Fitting a nanobody to a mixed surface on a VRR-NUC domain

A surface that sets charged groups beside hydrophobic ones poses a chemical problem. A binder can gain by covering the nonpolar patches, but every charge it shields from water needs a polar partner in return. The site considered here, on a VRR-NUC domain-containing protein from Eubacteriales, was such a surface, with acidic, aromatic and aliphatic side chains spread over helix, strand and loop. All structures were computer models, and all effects on binding were predicted from them rather than measured.

The target sequence was: MRENVIERALRDAIKKQGGWCLKFVSPGTAGVPDRICLLPGGVIAFAELKAPGKHIKDGSLQEFWGKELDRMDFHWCEINTTEDAKALARYLGNLSRLRTGKEVSRRE

The starting nanobody sequence was: QVQLVESGGGLVQPGGRLRLSCAASGFDFSKYSLQWYRQSPGTERELVAAISKTESSSDYGDSVKGRFTISRDNAKTTVYLEMNSLKPEDTATYYCSAFRRPRQYWGRGTQVTVSS

Backbone model:
Amino acid sequence: MRENVIERALRDAIKKQGGWCLKFVSPGTAGVPDRICLLPGGVIAFAELKAPGKHIKDGSLQEFWGKELDRMDFHWCEINTTEDAKALARYLGNLSRLRTGKEVSRRE
Amino acid sequence: QVQLVESGGGLVQPGGRLRLSCAASGFDFSKYSLQWYRQSPGTERELVAAISKTESSSDYGDSVKGRFTISRDNAKTTVYLEMNSLKPEDTATYYCSAFRRPRQYWGRGTQVTVSS
């Protein structure tokens, strides 16, 4: 499974939840997460995409940013599979509906 | 071995109070955000309350705002739901949940029945 399949799965899953999963770029700042997910109700999550079996290396800038986002109580996830992408999207969608007061309905 | 065990459910009259507890073990509790969901027969499980891992924010569904309070005690590895002014429509199985990256763990549920 390639990283771009995981990226598409995340984009599609976030869109189904009423959000947008965008490429996150910070010129001049290395190692920021690959994606930022935005959902109604001020819901934000950062995602680092890796091919299955790959992980963020110890001492890397990606590890630094993951730890900083976690410390600041932002949602941050390493996404290695399409199942991880769907699980993240479902959680963020539930939080988005909670904050906005949208009814739980037949959204699948 | 991860465990989330809910307790404190039961039968109560409308206007009553209950306090749900969810004792957690087998994971680093302080690293997880905590939630309470509920499910009535014939409906989807719905999120009713959430609390961040630092307790910097708590979120509530519109139908429970002002009546329910979520809290956590990291020393006891326990999440709580204080339920006041209970209504028949609050009748459901209540599940606690813990979420981190994108792992989500679930308890087995505790029944809350509000009946006149």
């Amino acid at each position: 499974m390639r990283e771009n399949v995981i990226e598409r799965a995340l984009r599609d899953a976030i869109k189904k939840q009423g959000g947008w999963c965008l490429k996150f770029v910070s010129p001049g700042t290395a190692g920021v997460p690959d994606r930022i997910c935005l959902l109604p109700g001020g819901v934000i999550a950062f995602a680092e995409l890796k091919a299955p079996g790959k992980h963020i290396k110890d001492g890397s800038l990606q590890e630094f940013w993951g730890k900083e986002l976690d410390r600041m109580d932002f949602h941050w996830c390493e996404i290695n599979t399409t199942e991880d992408a769907k699980a993240l999207a479902r959680y963020l969608g539930n939080l988005s509906r909670l904050r906005t007061g949208k009814e739980v309905s037949r959204r699948e | 071995q991860v465990q989330l065990v809910e307790s404190g459910g039961g039968l109560v009259q409308p206007g009553g109070r209950l306090r749900l507890s969810c004792a957690a073990s087998g994971f680093d509790f302080s690293k997880y955000s905590l939630q309470w969901y509920r499910q009535s027969p014939g409906t989807e499980r719905e999120l009713v309350a959430a609390i961040s891992k630092t307790e910097s924010s708590s979120d509530y569904g519109d139908s429970v705002k002002g009546r329910f309070t979520i809290s956590r005690d990291n020393a006891k590895t326990t999440v709580y739901l204080e339920m006041n002014s209970l209504k028949p429509e609050d009748t459901a199985t209540y599940y606690c949940s813990a979420f981190r990256r994108p792992r989500q763990y679930w308890g087995r549920g505790t029944q809350v029945t509000v009946s006149s």

Residues were numbered sequentially along each chain, without an antibody numbering scheme. Each trial made one or two substitutions in the template, the best design up to that point, and was compared with it.

In trial 1, introducing K53M into the binder's CDR2 left its predicted affinity about the same. Lysine had formed salt bridges with the target's D70 and D73, whereas methionine merely rested against D70. These ion pairs apparently contributed little on balance, as is common where water competes for the charges. The starting design remained the template.

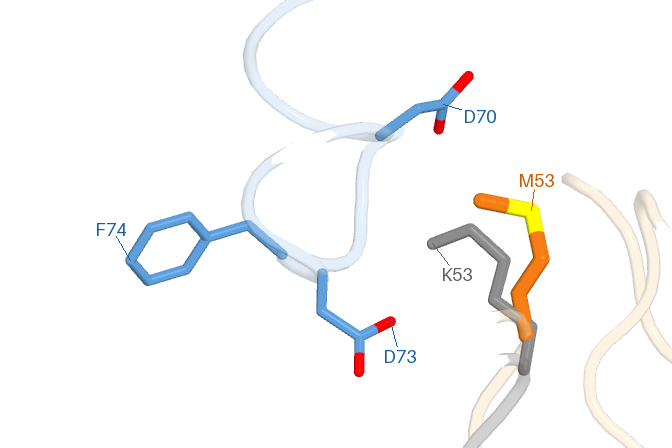
K53M beside target D70, D73 and F74, with the old side chain in gray, the new one in orange and target residues in blue. Throughout, dashed lines are the polar contacts of just the one model drawn; some don't hold up in repeat predictions, and the text doesn't count them.

Carrying F99M in CDR3, the modelled complex of trial 2 appeared less stable than the template. Both side chains touched the target's Y91, but with methionine the binder's S33 and Q35 lost their hydrogen bonds to that tyrosine. A flat, rigid ring may have supported this region better than a flexible chain. F99 was kept.

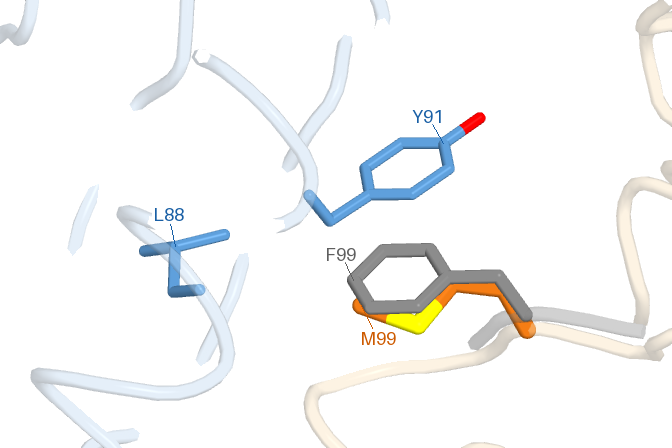
F99M shown with target L88 and Y91.

In trial 3, S52V in CDR2 appeared to compromise predicted binding. Serine's hydrogen bond to the target's D73 gave way to a nonpolar contact, and the binder's S56 also lost its bond to D73. A new bond from binder R101 to the backbone of target W76 did not make up the difference. Valine probably crowded the carboxylate without offering a polar partner, and it was discarded.

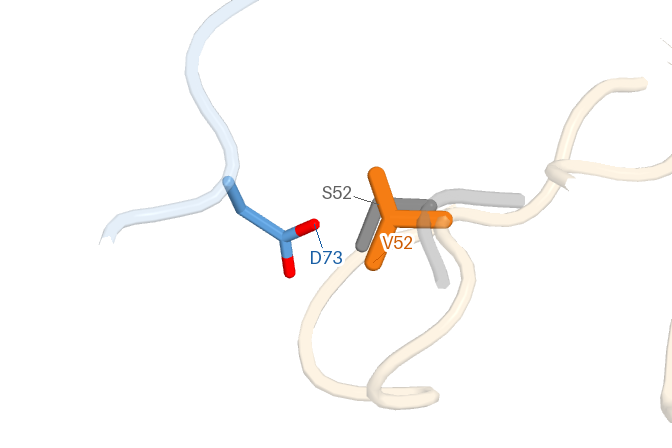
S52V shown with target D73.

In terms of predicted binding, S33Y in CDR1 made the binder of trial 4 far superior to the template. Serine had hydrogen-bonded to the target's Y91. Tyrosine instead lay against target H75 and bonded to the D73 side chain and the backbone of D73 and F74. Engaging this loop evidently outweighed losing the bonds from binder positions 33 and 35 to Y91. This design became the template.

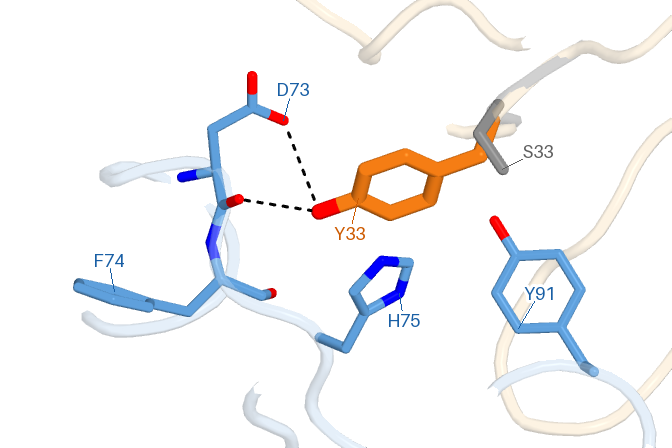
S33Y among target D73, F74, H75 and Y91.

Trial 5 introduced Y33F and R101N together, and predicted affinity held level. F33 kept contact with the target's H75 but lacked tyrosine's hydrogen bonds. In CDR3, N101 gave up arginine's salt bridge to target D70 and contact with W76, stayed against C77, and reached L88, bonding to its backbone. Binder Q35 also regained its bond to target Y91. Losses and gains may have balanced, and neither substitution was retained.

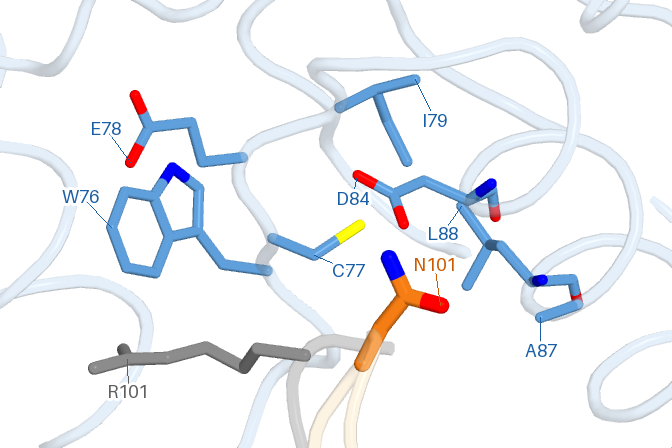
R101N with target W76, C77, E78, I79, D84, A87 and L88.

With P102A in CDR3, the modelled complex of trial 6 appeared more stable than the template. Proline had touched the target's D84 and L88. Alanine touched only D84, while the binder's F99 now reached L88. Removing the constraining proline ring may have let the loop settle more favorably. P102A joined S33Y in the template.

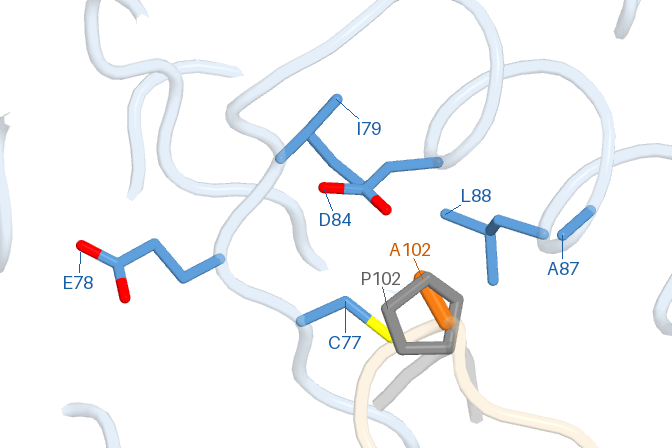
P102A with target C77, E78, I79, D84, A87 and L88.

In trial 7, S56R in CDR2 appeared neutral for predicted binding. Serine's hydrogen bond to the target's D73 disappeared, and arginine found no lasting partner. A positive charge near an acid thus did not guarantee a salt bridge, and the original bond seemed dispensable. The template was unchanged.

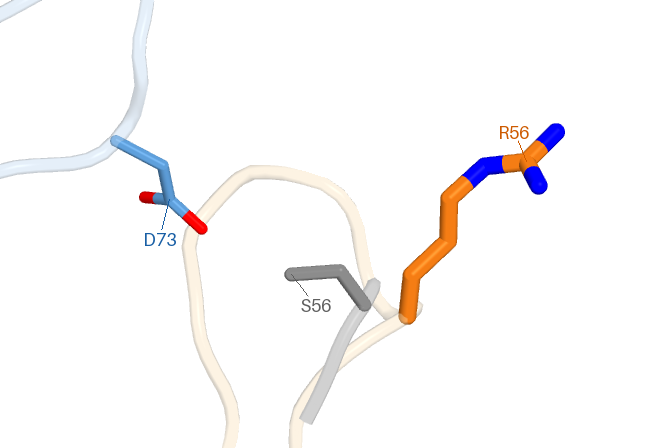
S56R shown with target D73.

In trial 8, S52T left the binder on par with the template in predicted binding. Threonine preserved the hydrogen bond to the target's D73, and binder K53 gained a salt bridge to the same residue. Because threonine resembles valine in shape, the earlier penalty probably reflected the missing hydroxyl more than the added bulk. Serine stayed.

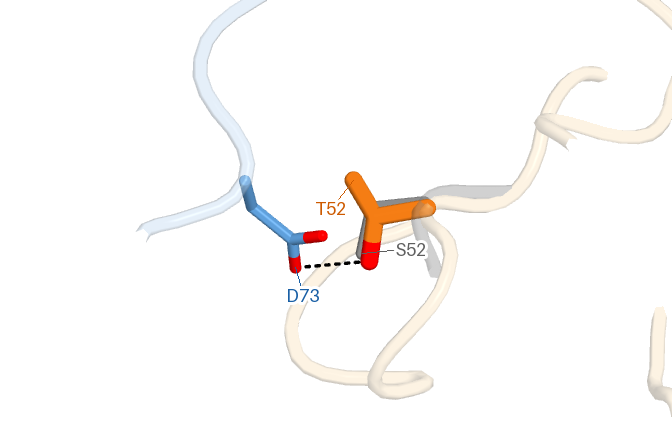
S52T shown with target D73.

Introducing Y33F alone in trial 9 preserved the predicted affinity. Phenylalanine made none of tyrosine's hydrogen bonds but lay against the target's D73, F74 and H75. This suggested that the benefit of S33Y came mostly from the aromatic ring, however convincing the hydroxyl's bonds had looked. The template kept Y33.

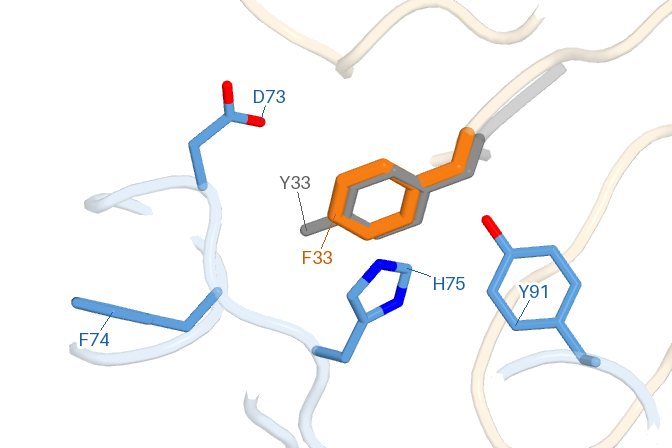
Y33F among target D73, F74, H75 and Y91.

Carrying S56T, the modelled complex of trial 10 appeared as stable as the template. Threonine only grazed the target's D73, to which serine had been hydrogen-bonded. As with arginine at this position, losing that bond had no evident cost. The substitution was not adopted.

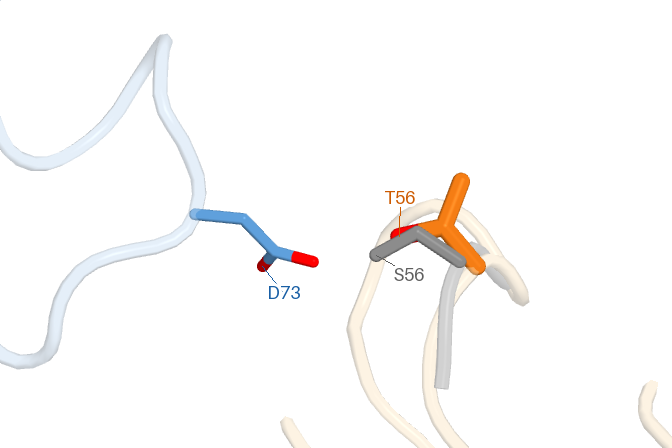
S56T shown with target D73.

In trial 11, A102S had no apparent effect on predicted binding. Serine kept alanine's contact with the target's D84 and added a hydrogen bond to it, while binder Q35 again bonded to target Y91. The new bonds may only have repaid the cost of taking polar groups out of water. Alanine remained.

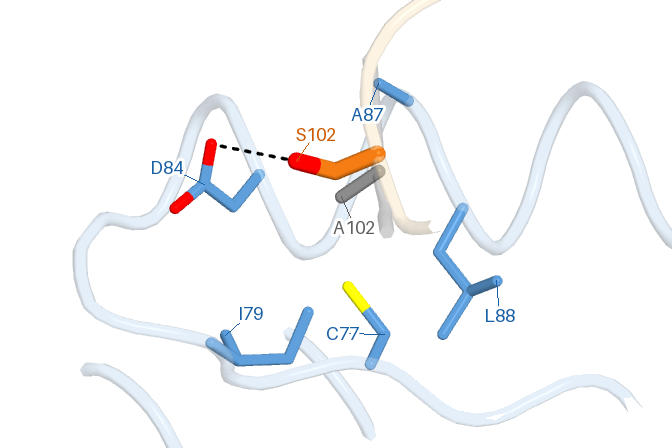
A102S with target C77, I79, D84, A87 and L88.

Trial 12 combined S52T with D59E, both in CDR2, and gave a binder predicted to match the template. E59 preserved aspartate's salt bridge to the target's R99 but lost contact with L98. T52 this time scarcely reached target D73, so a direct bond there was not always needed. Nearby contacts shifted both ways, including a new salt bridge from binder K53 to D73. The pair was not carried forward.

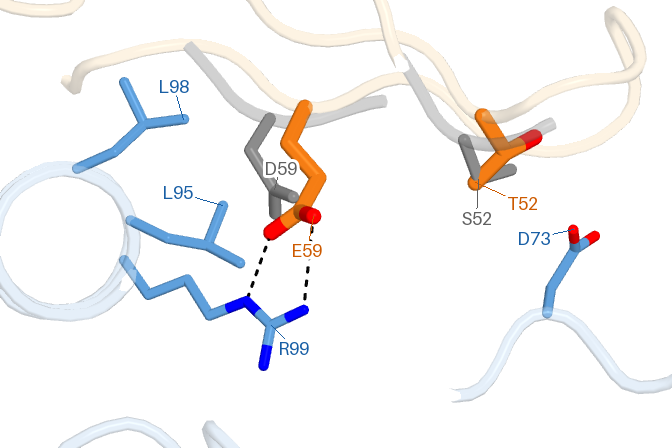
D59E and S52T with target D73, L95, L98 and R99.

Introducing F99W in trial 13 kept predicted affinity where it was. Phenylalanine had by now been touching the target's H75, C77, L88 and Y91. Tryptophan held on to L88 and Y91 and exchanged the others for A87. This largely hydrophobic patch seemed to accept either aromatic ring, and F99 stayed.

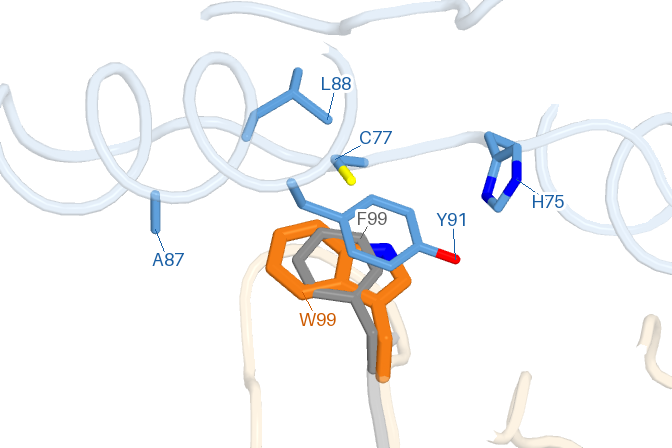
F99W among target H75, C77, A87, L88 and Y91.

With T54Y in CDR2, the modelled complex of trial 14 appeared no more or less stable than the template. Tyrosine still lay against the target's D73 but traded threonine's hydrogen bond to it for one to the backbone of target R71. The backbone of binder K53 also lost its bond to D73. The larger side chain fitted without evident benefit and was set aside.

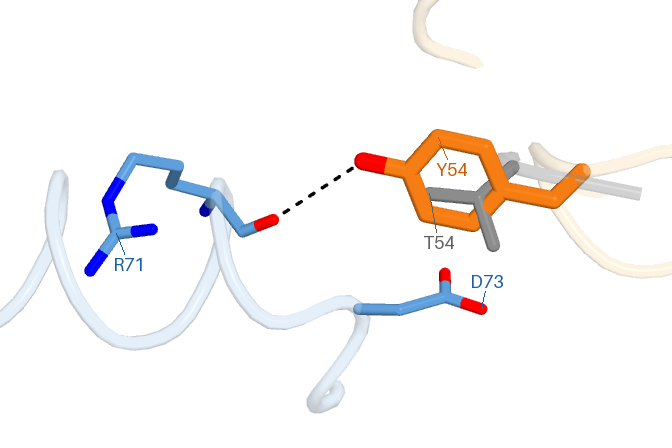
T54Y shown with target R71 and D73.

In trial 15, Y33I appeared to weaken predicted binding. Isoleucine touched the target's H75 and Y91 but made no hydrogen bonds to the D73 loop. Since phenylalanine had managed without those bonds, the likelier deficit was shape: a short, branched chain could not cover the loop as a flat ring did. Y33 was retained.

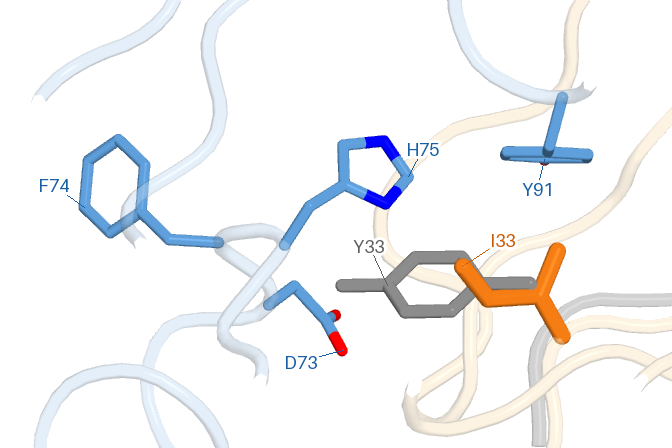
Y33I among target D73, F74, H75 and Y91.

In trial 16, F99L and R101K together made the binder far inferior to the template in predicted binding. L99 kept only the target's Y91 from phenylalanine's broad patch. K101 lost the salt bridge to target D70 and merely brushed W76, C77 and E78. Binder R100 also lost its salt bridge to D70, although R103 gained one to target D84. The loss of the ring echoed F99M, but the blame could not be divided between the substitutions. Both were dropped.

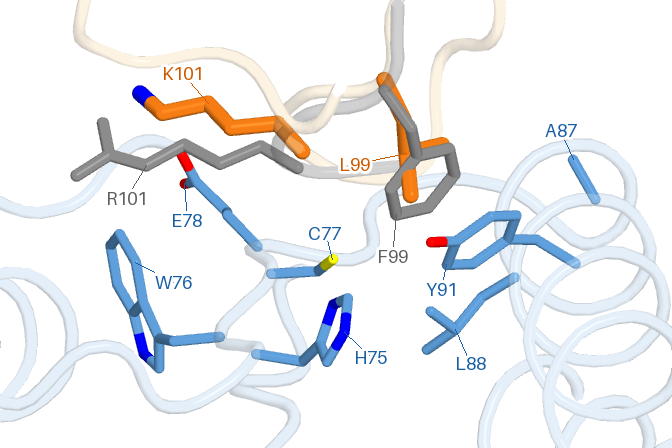
F99L and R101K with target H75, W76, C77, E78, A87, L88 and Y91.

Introducing T54R in trial 17 left predicted affinity essentially unaltered. Like tyrosine, arginine rested against the target's D73 and bonded to the backbone of target R71, while binder residues 53, 54 and 56 lost hydrogen bonds to D73. No salt bridge formed to exploit the added charge. The template stood.

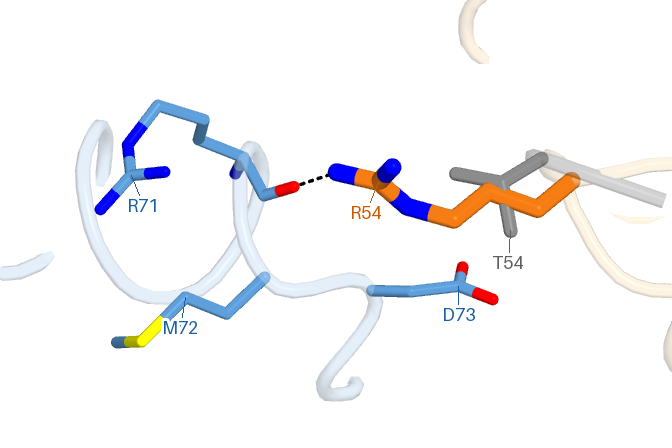
T54R with target R71, M72 and D73.

Carrying K53P and T54N, the modelled complex of trial 18 appeared more stable than the template. P53 gave up lysine's bonds to the target's D70 and D73 and made only faint contact with D73. N54 bonded to D73 through both side chain and backbone, and also to the backbone of target R71. The backbone of binder S56 gained a bond to D73, and Q35 regained its bond to target Y91. Proline may have stiffened a turn that presented these donors to the carboxylate, though neither substitution was tested alone. Both entered the template.

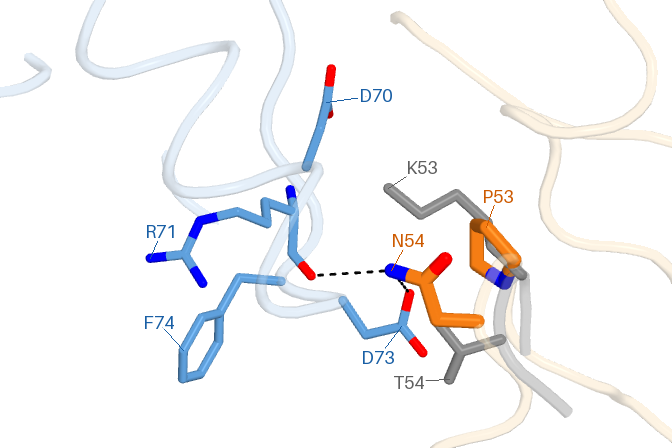
T54N and K53P with target D70, R71, D73 and F74.

In trial 19, A50V in CDR2 and R100P in CDR3 together appeared to compromise predicted binding severely. Position 50 stayed at the fringe of the interface. P100 exchanged arginine's salt bridge with the target's D70 for contacts with H75, C77, L88 and Y91, the patch that binder F99 had occupied. Binder Y33 lost bonds to the backbone of target F74 and H75, and Q35 lost its bond to Y91. A rearranged CDR3 was a plausible cause, but valine's part could not be excluded. Neither was kept.

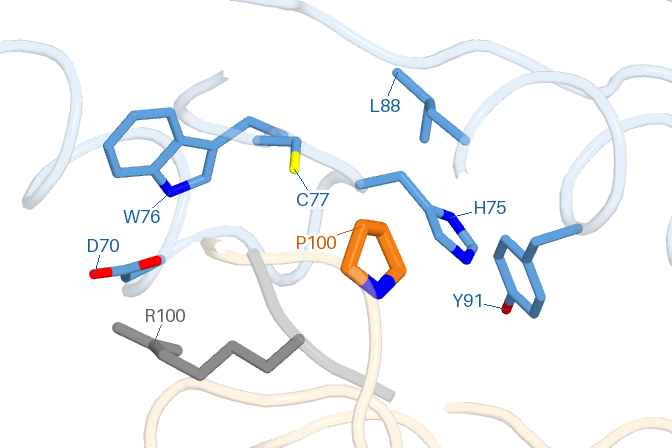
R100P with target D70, H75, W76, C77, L88 and Y91.

The best design was therefore that of trial 18, carrying S33Y, K53P, T54N and P102A. It had a confidently modelled interface and was predicted to bind far better than the starting nanobody.

Its sequence was: QVQLVESGGGLVQPGGRLRLSCAASGFDFSKYYLQWYRQSPGTERELVAAISPNESSSDYGDSVKGRFTISRDNAKTTVYLEMNSLKPEDTATYYCSAFRRARQYWGRGTQVTVSS

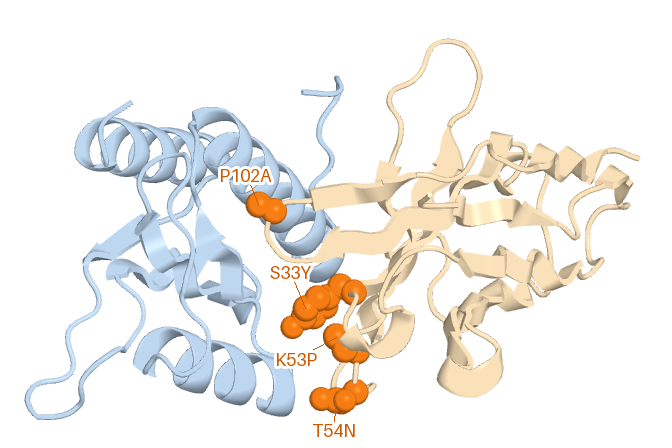
The final complex, with the target in pale blue, the binder in pale orange and side chains that differ from the start as orange spheres.

Overall, the predictions favored aromatic rings at two binder positions: tyrosine or phenylalanine at 33, against the target's H75 loop, and phenylalanine or tryptophan at 99, against target L88 and Y91. Around target D73 they favored neutral hydrogen-bond donors, with serine or threonine at binder position 52 and the pairing of P53 with N54. A small residue, alanine or serine, suited position 102 beside target D84. The best design also placed an acid at 59 against target R99, and R100 and R101 against target D70, although these salt bridges were never tested in isolation.

The predictions argued against non-aromatic replacements at binder positions 33 and 99, valine at 52 and proline at 102, as well as the pairs F99L with R101K and A50V with R100P. Arginine at 54 or 56 brought no predicted gain, despite the neighboring acid on the target.